An arginine beside a stretch of leucine and phenylalanine side chains marked the binding site on the target, a CPCC family cysteine-rich protein from Psychrobacter. All interfaces described here were generated by a model, and the effects on binding were predicted from them, not measured.

Target sequence: MIKKVLRNDVITTICQYRMKLISQRDLIDTLDCETKDTASALFDTIKQELEGCTNGFLSEFYQTLTGEVVEVVGDTQKLFTCPCCGFNTLFEIYNIQQGTGYDICRYCQWEDDGTSDLDKISSVNGGSINSYRAKIIENKNFFYRNKWVI

Starting minibinder, 72 residues: SSEEEIEKFASMVVNLFRFGEEEDAEFFIRQFAKKMGVSDEETEEIIKKAKEYLEKGEFDELLEYLLKVFRQ

Folding the sequences together gives this model.
């Protein structure tokens, strides 16, 4: 029988493993992570990278790191749709009246600056939506397709 | 090292690449290669080859390559 684990506990375990990995890796590459507050900030950054990921992906990531097969239970955080690739990866939408936007899509790396014209050059992105879509097609998608909601 | 250890290593690395965790995957290749007595020069060639498979999206082929290289 497959063990059921709460989504938040799975995310916490993944973050703890990644913290350990980054610490080991950084003995080779110099990083200044000397305080408990700095370690807590890194943990929160890693955790934010997993928010909005599907439970299926979290189960696979958990198994990859721990060797244990678990069923992840709990609600997936709802994120907003990237205007470039269509995956739900943004914590907020662009809205100039509300002072929100400029989130960077964790799938395709598009920064949501309010651009909607597919061929308009976005200065913050250094290209158009169509240029980013072409890069995704040409370079084959390396990211696991089930990582994000679409 | 046992066949099982090599299979676990290779599966983990391929999954990390699939998840977009390239730096973590490369680090584990270097760690495992060092444990297996592989030279730094050959290790970097393995990483270069792995990235070629990754760019093509050939994850099954990447798994077979890693198994072949470390079973020697």

In the starting model, binder Phe19 in helix 1 lay among target Phe57, Glu60, Phe61, Thr64 and Tyr144. The following loop and helix 2 presented Glu21, Glu23 and Asp24 to target Arg18 and Arg25, while binder Phe27 and Phe28 covered target Leu21. Each mutant of the binder was made from the best design so far and compared with it, and mutations were carried forward only where stated.

## Mutant 1

Once Arg18Leu and Phe27Tyr were in the sequence, predicted affinity was far lower. Binder Arg18 in helix 1 had rested against target Tyr144, and Phe27 in helix 2 against target Leu21, Gln24 and Arg25. The mutant could not be placed reliably, so neither the lost charge nor the added hydroxyl could be singled out.

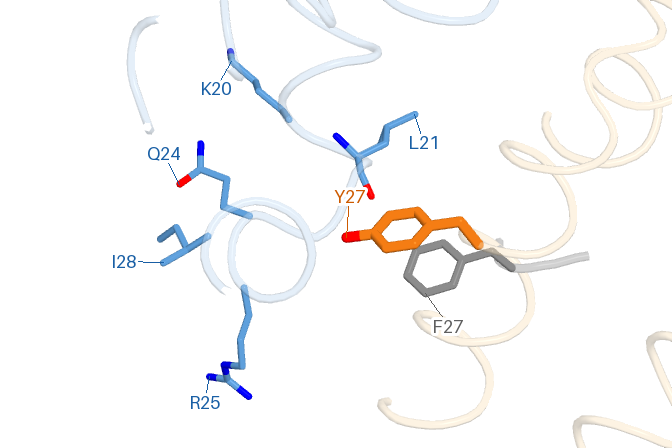
Phe27Tyr near target Leu21, Gln24 and Arg25, with the old side chain gray, the new one orange and target residues blue. The close-ups each come from a single predicted structure, whose polar contacts are dashed; the discussion ignores those that don't recur across predictions.

## Mutant 2

Carrying Phe19His and Leu54Arg, the binder was predicted to interact far more weakly than the best design so far. No dependable binding arrangement emerged. Histidine, smaller and more polar, probably suited the target's aromatic patch poorly, although a charge at position 54 in helix 3, previously without lasting target contact, might also have disturbed the fold.

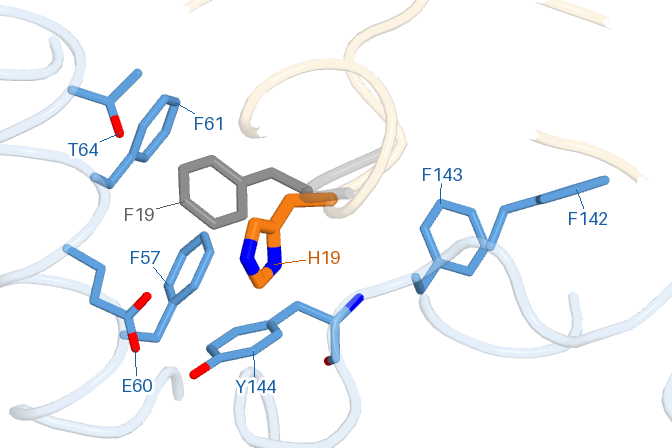
Phe19His laid onto the earlier design's pose, among target Phe57, Phe61 and Tyr144.

## Mutant 3

Gly20Arg and Glu21Lys, both in the loop, weakened predicted binding. Binder Arg20 reached target Phe142, and Lys21 formed a salt bridge with target Glu49. However, the salt bridge from Glu21 to target Arg18 gave way to two neighbouring positive charges, whose repulsion may have outweighed those gains.

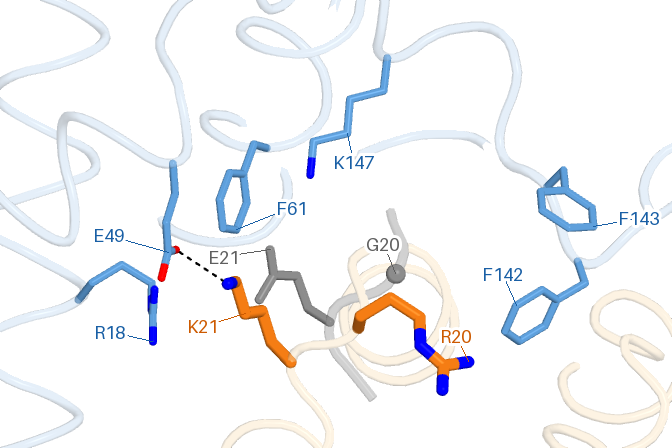
Gly20Arg and Glu21Lys with target Arg18, Glu49, Phe61 and Phe142.

## Mutant 4

When Leu16Glu and Arg18His were applied to helix 1, computed binding fell sharply. Binder Leu16 had contacted target Thr64, and binder Arg18 target Tyr144. The mutant's position was uncertain, but replacing a hydrophobic contact with a carboxylate, which is costly to remove from water, was a plausible cause.

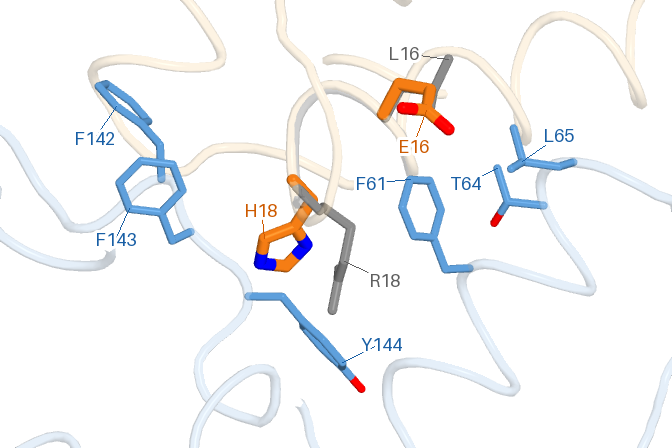
Leu16Glu and Arg18His superimposed on the earlier pose, near target Phe61, Thr64 and Tyr144.

## Mutant 5

Against the best design so far, the Glu21Tyr and Phe27Gln mutant won on predicted affinity. In the loop, Tyr21 gave up the salt bridge and lay against target Arg18 and Phe61, perhaps because an aromatic ring suits both a flat guanidinium group and another ring. Gln27 in helix 2 kept contact with target Leu21 and Arg25, and binder Met12 reached target Leu65. Both mutations were carried forward, their separate contributions unresolved.

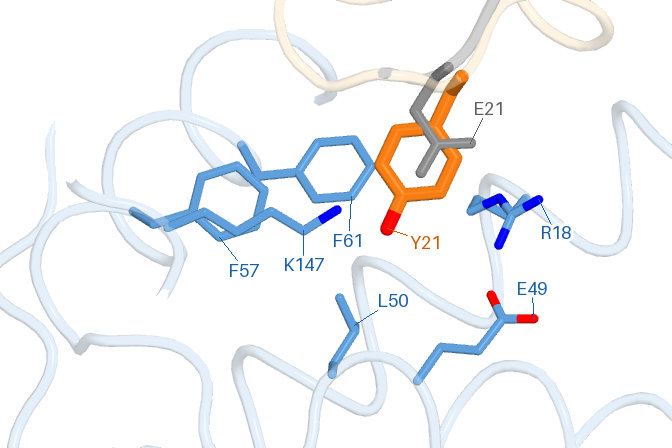
Glu21Tyr with target Arg18, Glu49, Phe61 and Lys147.

## Mutant 6

With Phe19Gln and Lys56His in the sequence, modelled affinity was much lower. No reliable complex was obtained. Binder Lys56 in helix 3 had only grazed target Lys140, so the likelier cause was the exchange of the well-surrounded Phe19 ring for a flexible, polar amide.

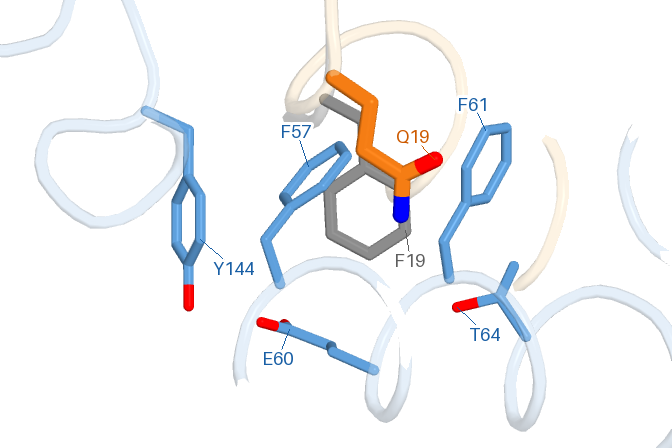
Phe19Gln among target Phe57, Phe61, Thr64 and Tyr144.

## Mutant 7

Carrying Asp24Asn and Gln27Ala in helix 2, the binder formed a far weaker predicted interaction. Neutral Asn24 reduced the salt bridge with target Arg18 to a hydrogen bond and left target Leu21. Ala27 scarcely reached that leucine and lost target Arg25, while binder Met12 parted from target Thr64. Both charge pairing and packing appeared to suffer.

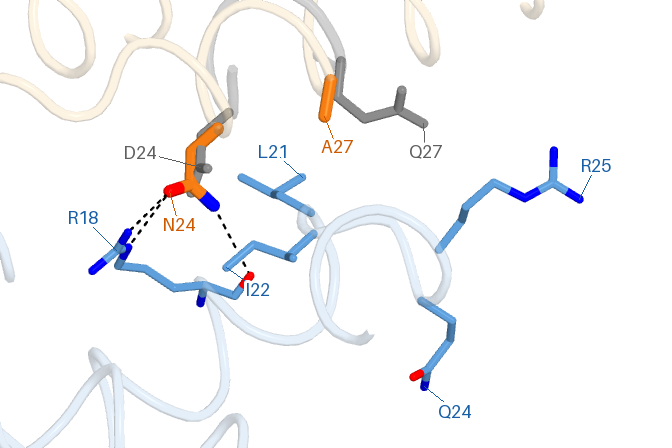
Asp24Asn and Gln27Ala facing target Arg18, Leu21 and Arg25.

## Mutant 8

Gln31Asn and Lys56Tyr improved predicted binding, and both were kept. The shorter Asn31 in helix 2 preserved a hydrogen bond to target Gln24, whereas Tyr56 in helix 3 made no persistent target contact. Binder Glu23 gained packing against target Arg25, and Gln27 against target Gln24. Helix 2 may have settled more closely, but the mutated residues' own contacts did not explain the gain.

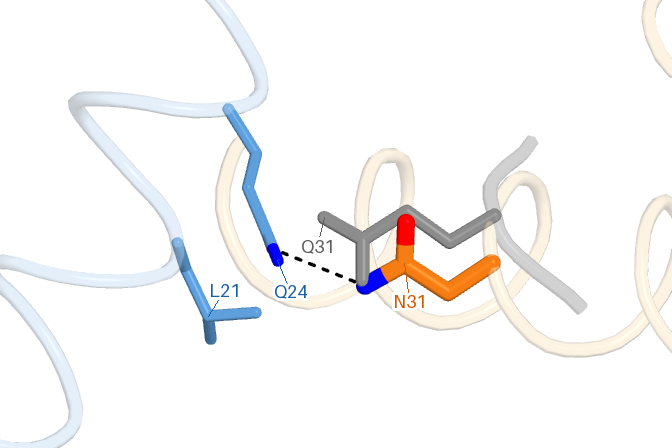
Gln31Asn beside target Leu21 and Gln24.

## Mutant 9

When Tyr21Thr and Tyr56Phe were introduced, predicted binding dropped steeply. The model found no convincing placement. Binder Tyr21 had lain against target Arg18 and Phe61 and hydrogen-bonded to target Lys147, a span probably beyond a short threonine. Binder position 56 had no steady contact to lose.

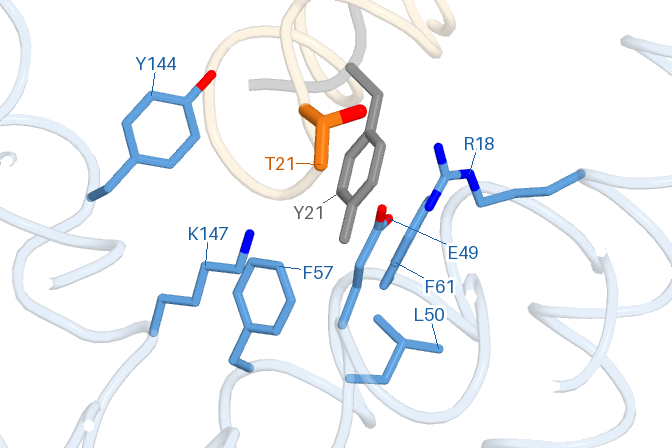
Tyr21Thr with target Arg18, Phe61 and Lys147.

## Mutant 10

Against the best design so far, the Glu23Asp and Asp24Asn mutant lost heavily on computed affinity. Helix 2 gave up its salt bridges, as the shorter Asp23 no longer reached target Arg25 and Asn24 only hydrogen-bonded to target Arg18. New packing elsewhere, including binder Leu16 against target Phe61, evidently did not compensate. Together with mutant 7, this suggested that the charge of Asp24 mattered.

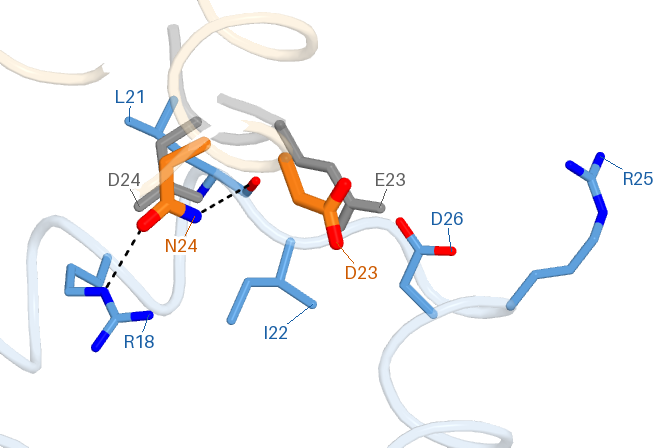
Glu23Asp and Asp24Asn opposite target Arg18, Leu21 and Arg25.

## Mutant 11

Once Glu23Ala and Phe59Asp were present, expected affinity was far lower. Binder Ala23 still touched target Arg25 but could not form a salt bridge. Asp59 in helix 4, like the phenylalanine before it, only brushed target Asn141, and binder Arg18 gained a backbone hydrogen bond with target Tyr144. These modest changes did not clearly explain so large a loss; the new charge may have unsettled the binder's own packing.

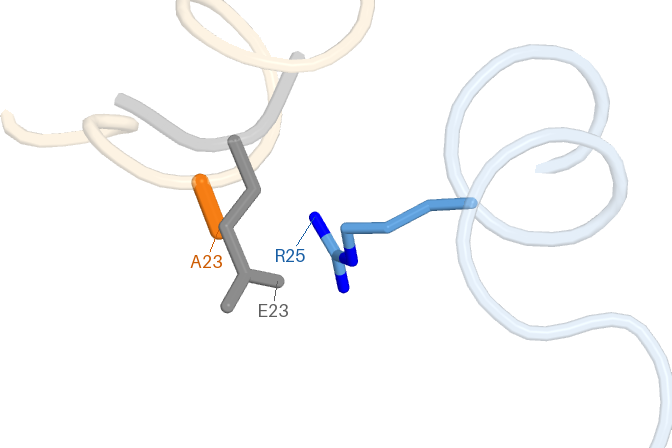
Glu23Ala beside target Arg25.

## Mutant 12

Carrying Met12Lys and Glu23Ile, the binder formed a stronger predicted interaction and became the best design so far. Lys12 in helix 1 retained target Thr64 but released target Leu65. Ile23 traded the salt bridge with target Arg25 for hydrophobic contact with target Ile22, which binder Asp24 now also touched, and binder Leu16 gained target Phe61. This packing may have outweighed the contacts that binder Gln27 and Asn31 lost around target Gln24 and Arg25, although neither mutation was tested alone.

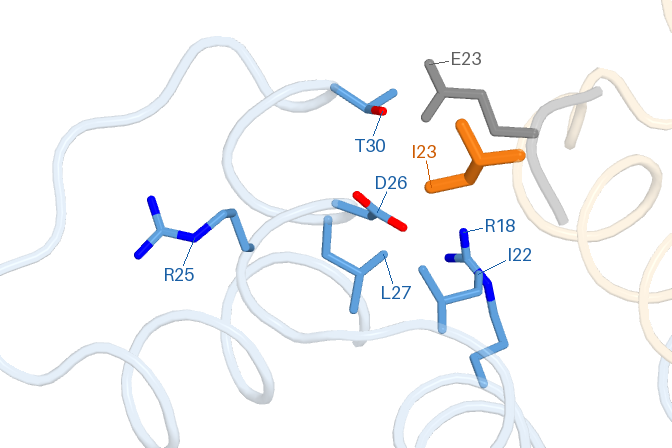
Glu23Ile with target Arg18, Ile22 and Arg25.

## Mutant 13

Phe19His and Asn31Ser greatly weakened modelled binding. Binder His19 kept target Phe57 and Tyr144 but lost Glu60, Phe61, Thr64 and the backbone hydrogen bond to Lys147. Ser31 gave up only a marginal contact with target Leu21, so the histidine, shared with mutant 2, seemed chiefly responsible.

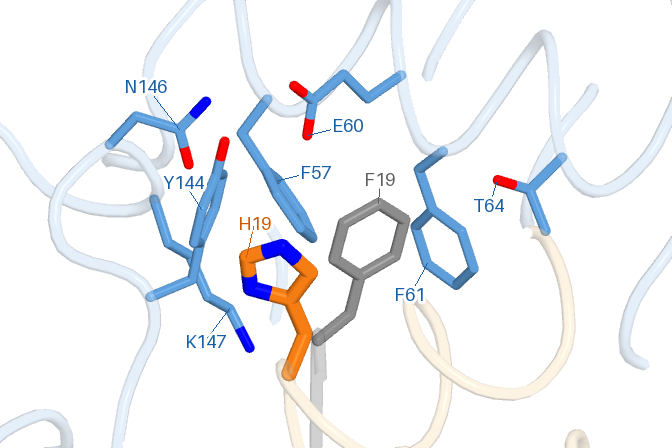
Phe19His among target Phe57, Phe61, Tyr144 and Lys147.

## Mutant 14

When Lys12Gln and Phe19Asn were applied to helix 1, predicted binding went far down. The binder took a different pose, with Gln12 against target Phe143 instead of Thr64, and Asn19 hydrogen-bonded to target Asn141 while still touching Tyr144. A small amide apparently could not hold the helix over target Phe57 and Phe61.

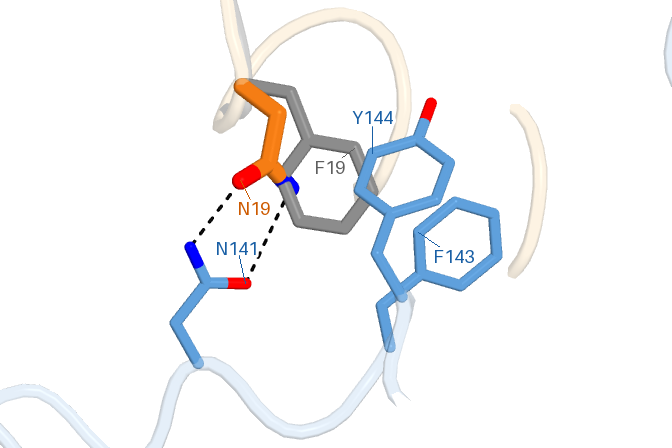
Phe19Asn with the old binder laid onto the new pose, near target Asn141, Phe143 and Tyr144.

## Mutant 15

Against the best design so far, the Phe19Arg and Tyr21Met mutant lost by a wide margin on predicted affinity. Its orientation was unresolved. Arginine presumably fitted the target's aromatic patch badly, and methionine lacked the hydroxyl of binder Tyr21, a residue that had hydrogen-bonded to target Glu49 and Lys147.

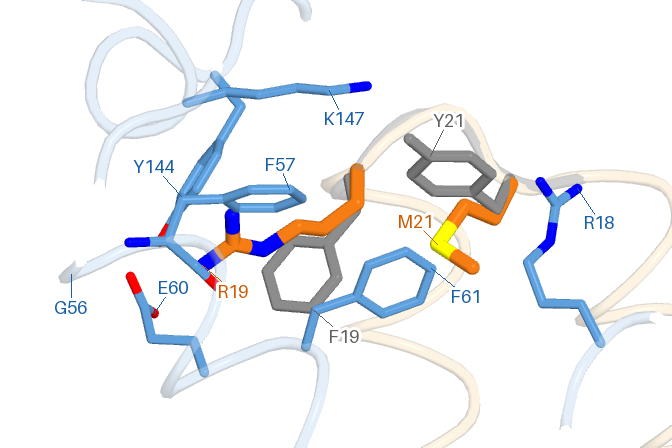
Phe19Arg and Tyr21Met superimposed on the earlier pose, with target Arg18, Phe57, Phe61 and Lys147.

## Mutant 16

With Asp24Tyr and Phe59Tyr in place, computed affinity was much lower. Binder Asp24 had paired with target Arg18 while fitting against Leu21 and Ile22, and binder Phe59 had contacted target Asn141. A bulky, neutral ring at position 24 would remove the salt bridge and might crowd the site, but no trustworthy pose was available to confirm this.

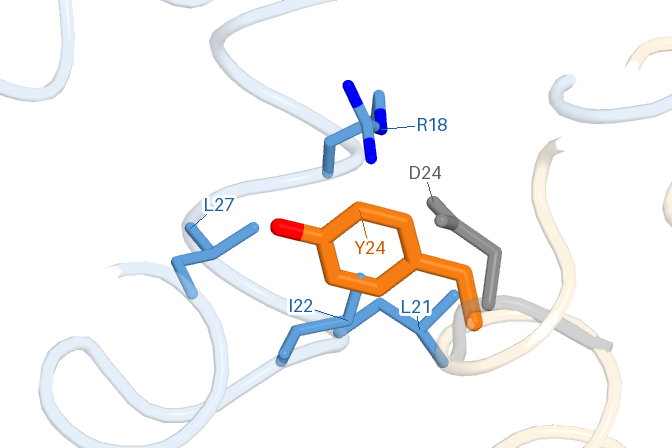
Asp24Tyr laid onto the earlier pose, beside target Arg18, Leu21 and Ile22.

## Mutant 17

Carrying Phe19Tyr and Ile23Ala, the binder was predicted to hold the target far more weakly. The pose shifted, and Tyr19 kept the target's aromatic residues but lost Glu60, Thr64 and Lys147. Neither Ala23 nor Asp24 of the binder maintained contact with target Ile22. A poorly accommodated hydroxyl, the lost hydrophobic bulk, or both could have been responsible.

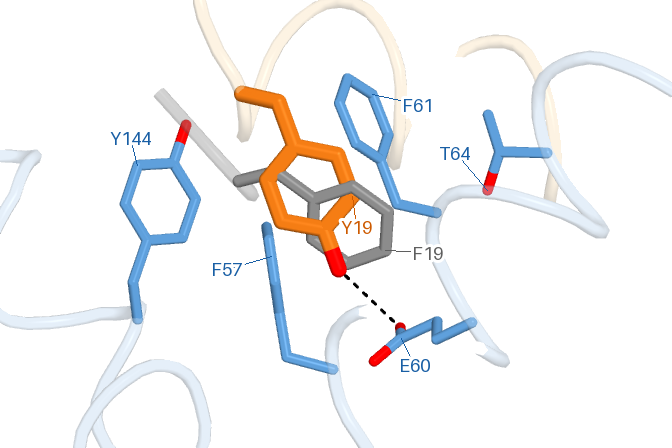
Phe19Tyr among target Phe57, Glu60, Phe61, Thr64 and Tyr144.

## Mutant 18

Asn15Phe and Gln27Leu severely weakened predicted binding. Phe15 in helix 1 gave up a hydrogen bond to target Thr64 and spread over target Phe57, Glu60, Phe61 and Thr64, while binder Phe19 lost the last three of these. The two rings seemed to compete for one surface. Leu27 kept target Leu21 and added Ile22, apparently without offsetting this.

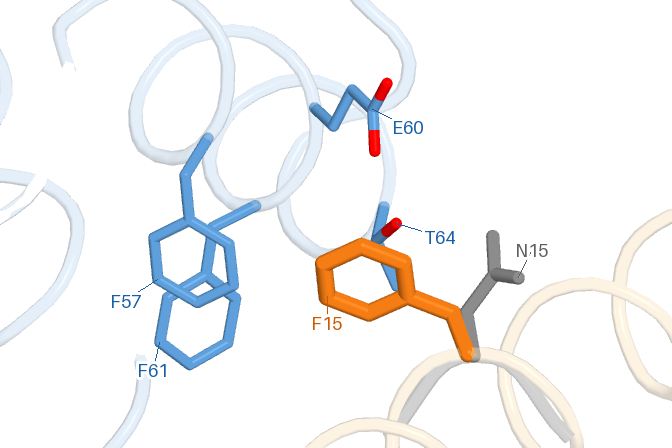
Asn15Phe against target Phe57, Glu60, Phe61 and Thr64.

## The best design and the target's preferences

Mutant 12 was the best design overall and was predicted to bind far better than the starting binder. It carried Met12Lys, Glu21Tyr, Glu23Ile, Phe27Gln, Gln31Asn and Lys56Tyr.

Final sequence: SSEEEIEKFASKVVNLFRFGYEIDAEQFIRNFAKKMGVSDEETEEIIKKAKEYLEYGEFDELLEYLLKVFRQ

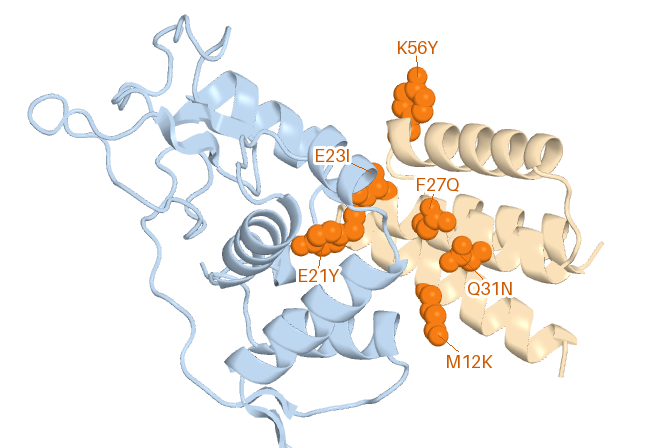
The final complex, with the target pale blue, the binder pale orange and side chains differing from the start as orange spheres.

Because mutations came in pairs, preferences at single positions remained inferences. The predictions most consistently favored phenylalanine at binder position 19, set among target Phe57, Phe61 and Tyr144, with binder Asn15 and Leu16 alongside on target Thr64. Around target Arg18, they favored an aspartate at binder position 24 for the salt bridge and a tyrosine at position 21, which both packed there and hydrogen-bonded to target Glu49 and Lys147. Target Leu21 and Ile22 were best served by close packing from helix 2, supplied by Ile23, Gln27 and Phe28. The original salt bridges from binder positions 21 and 23 were dispensable.

The predictions disfavored designs with a polar or charged replacement at binder position 19, even tyrosine, or a competing ring at position 15. They likewise disfavored a carboxylate at position 16, replacement of binder Arg18, a positive or short side chain at position 21, and loss of the negative charge at position 24.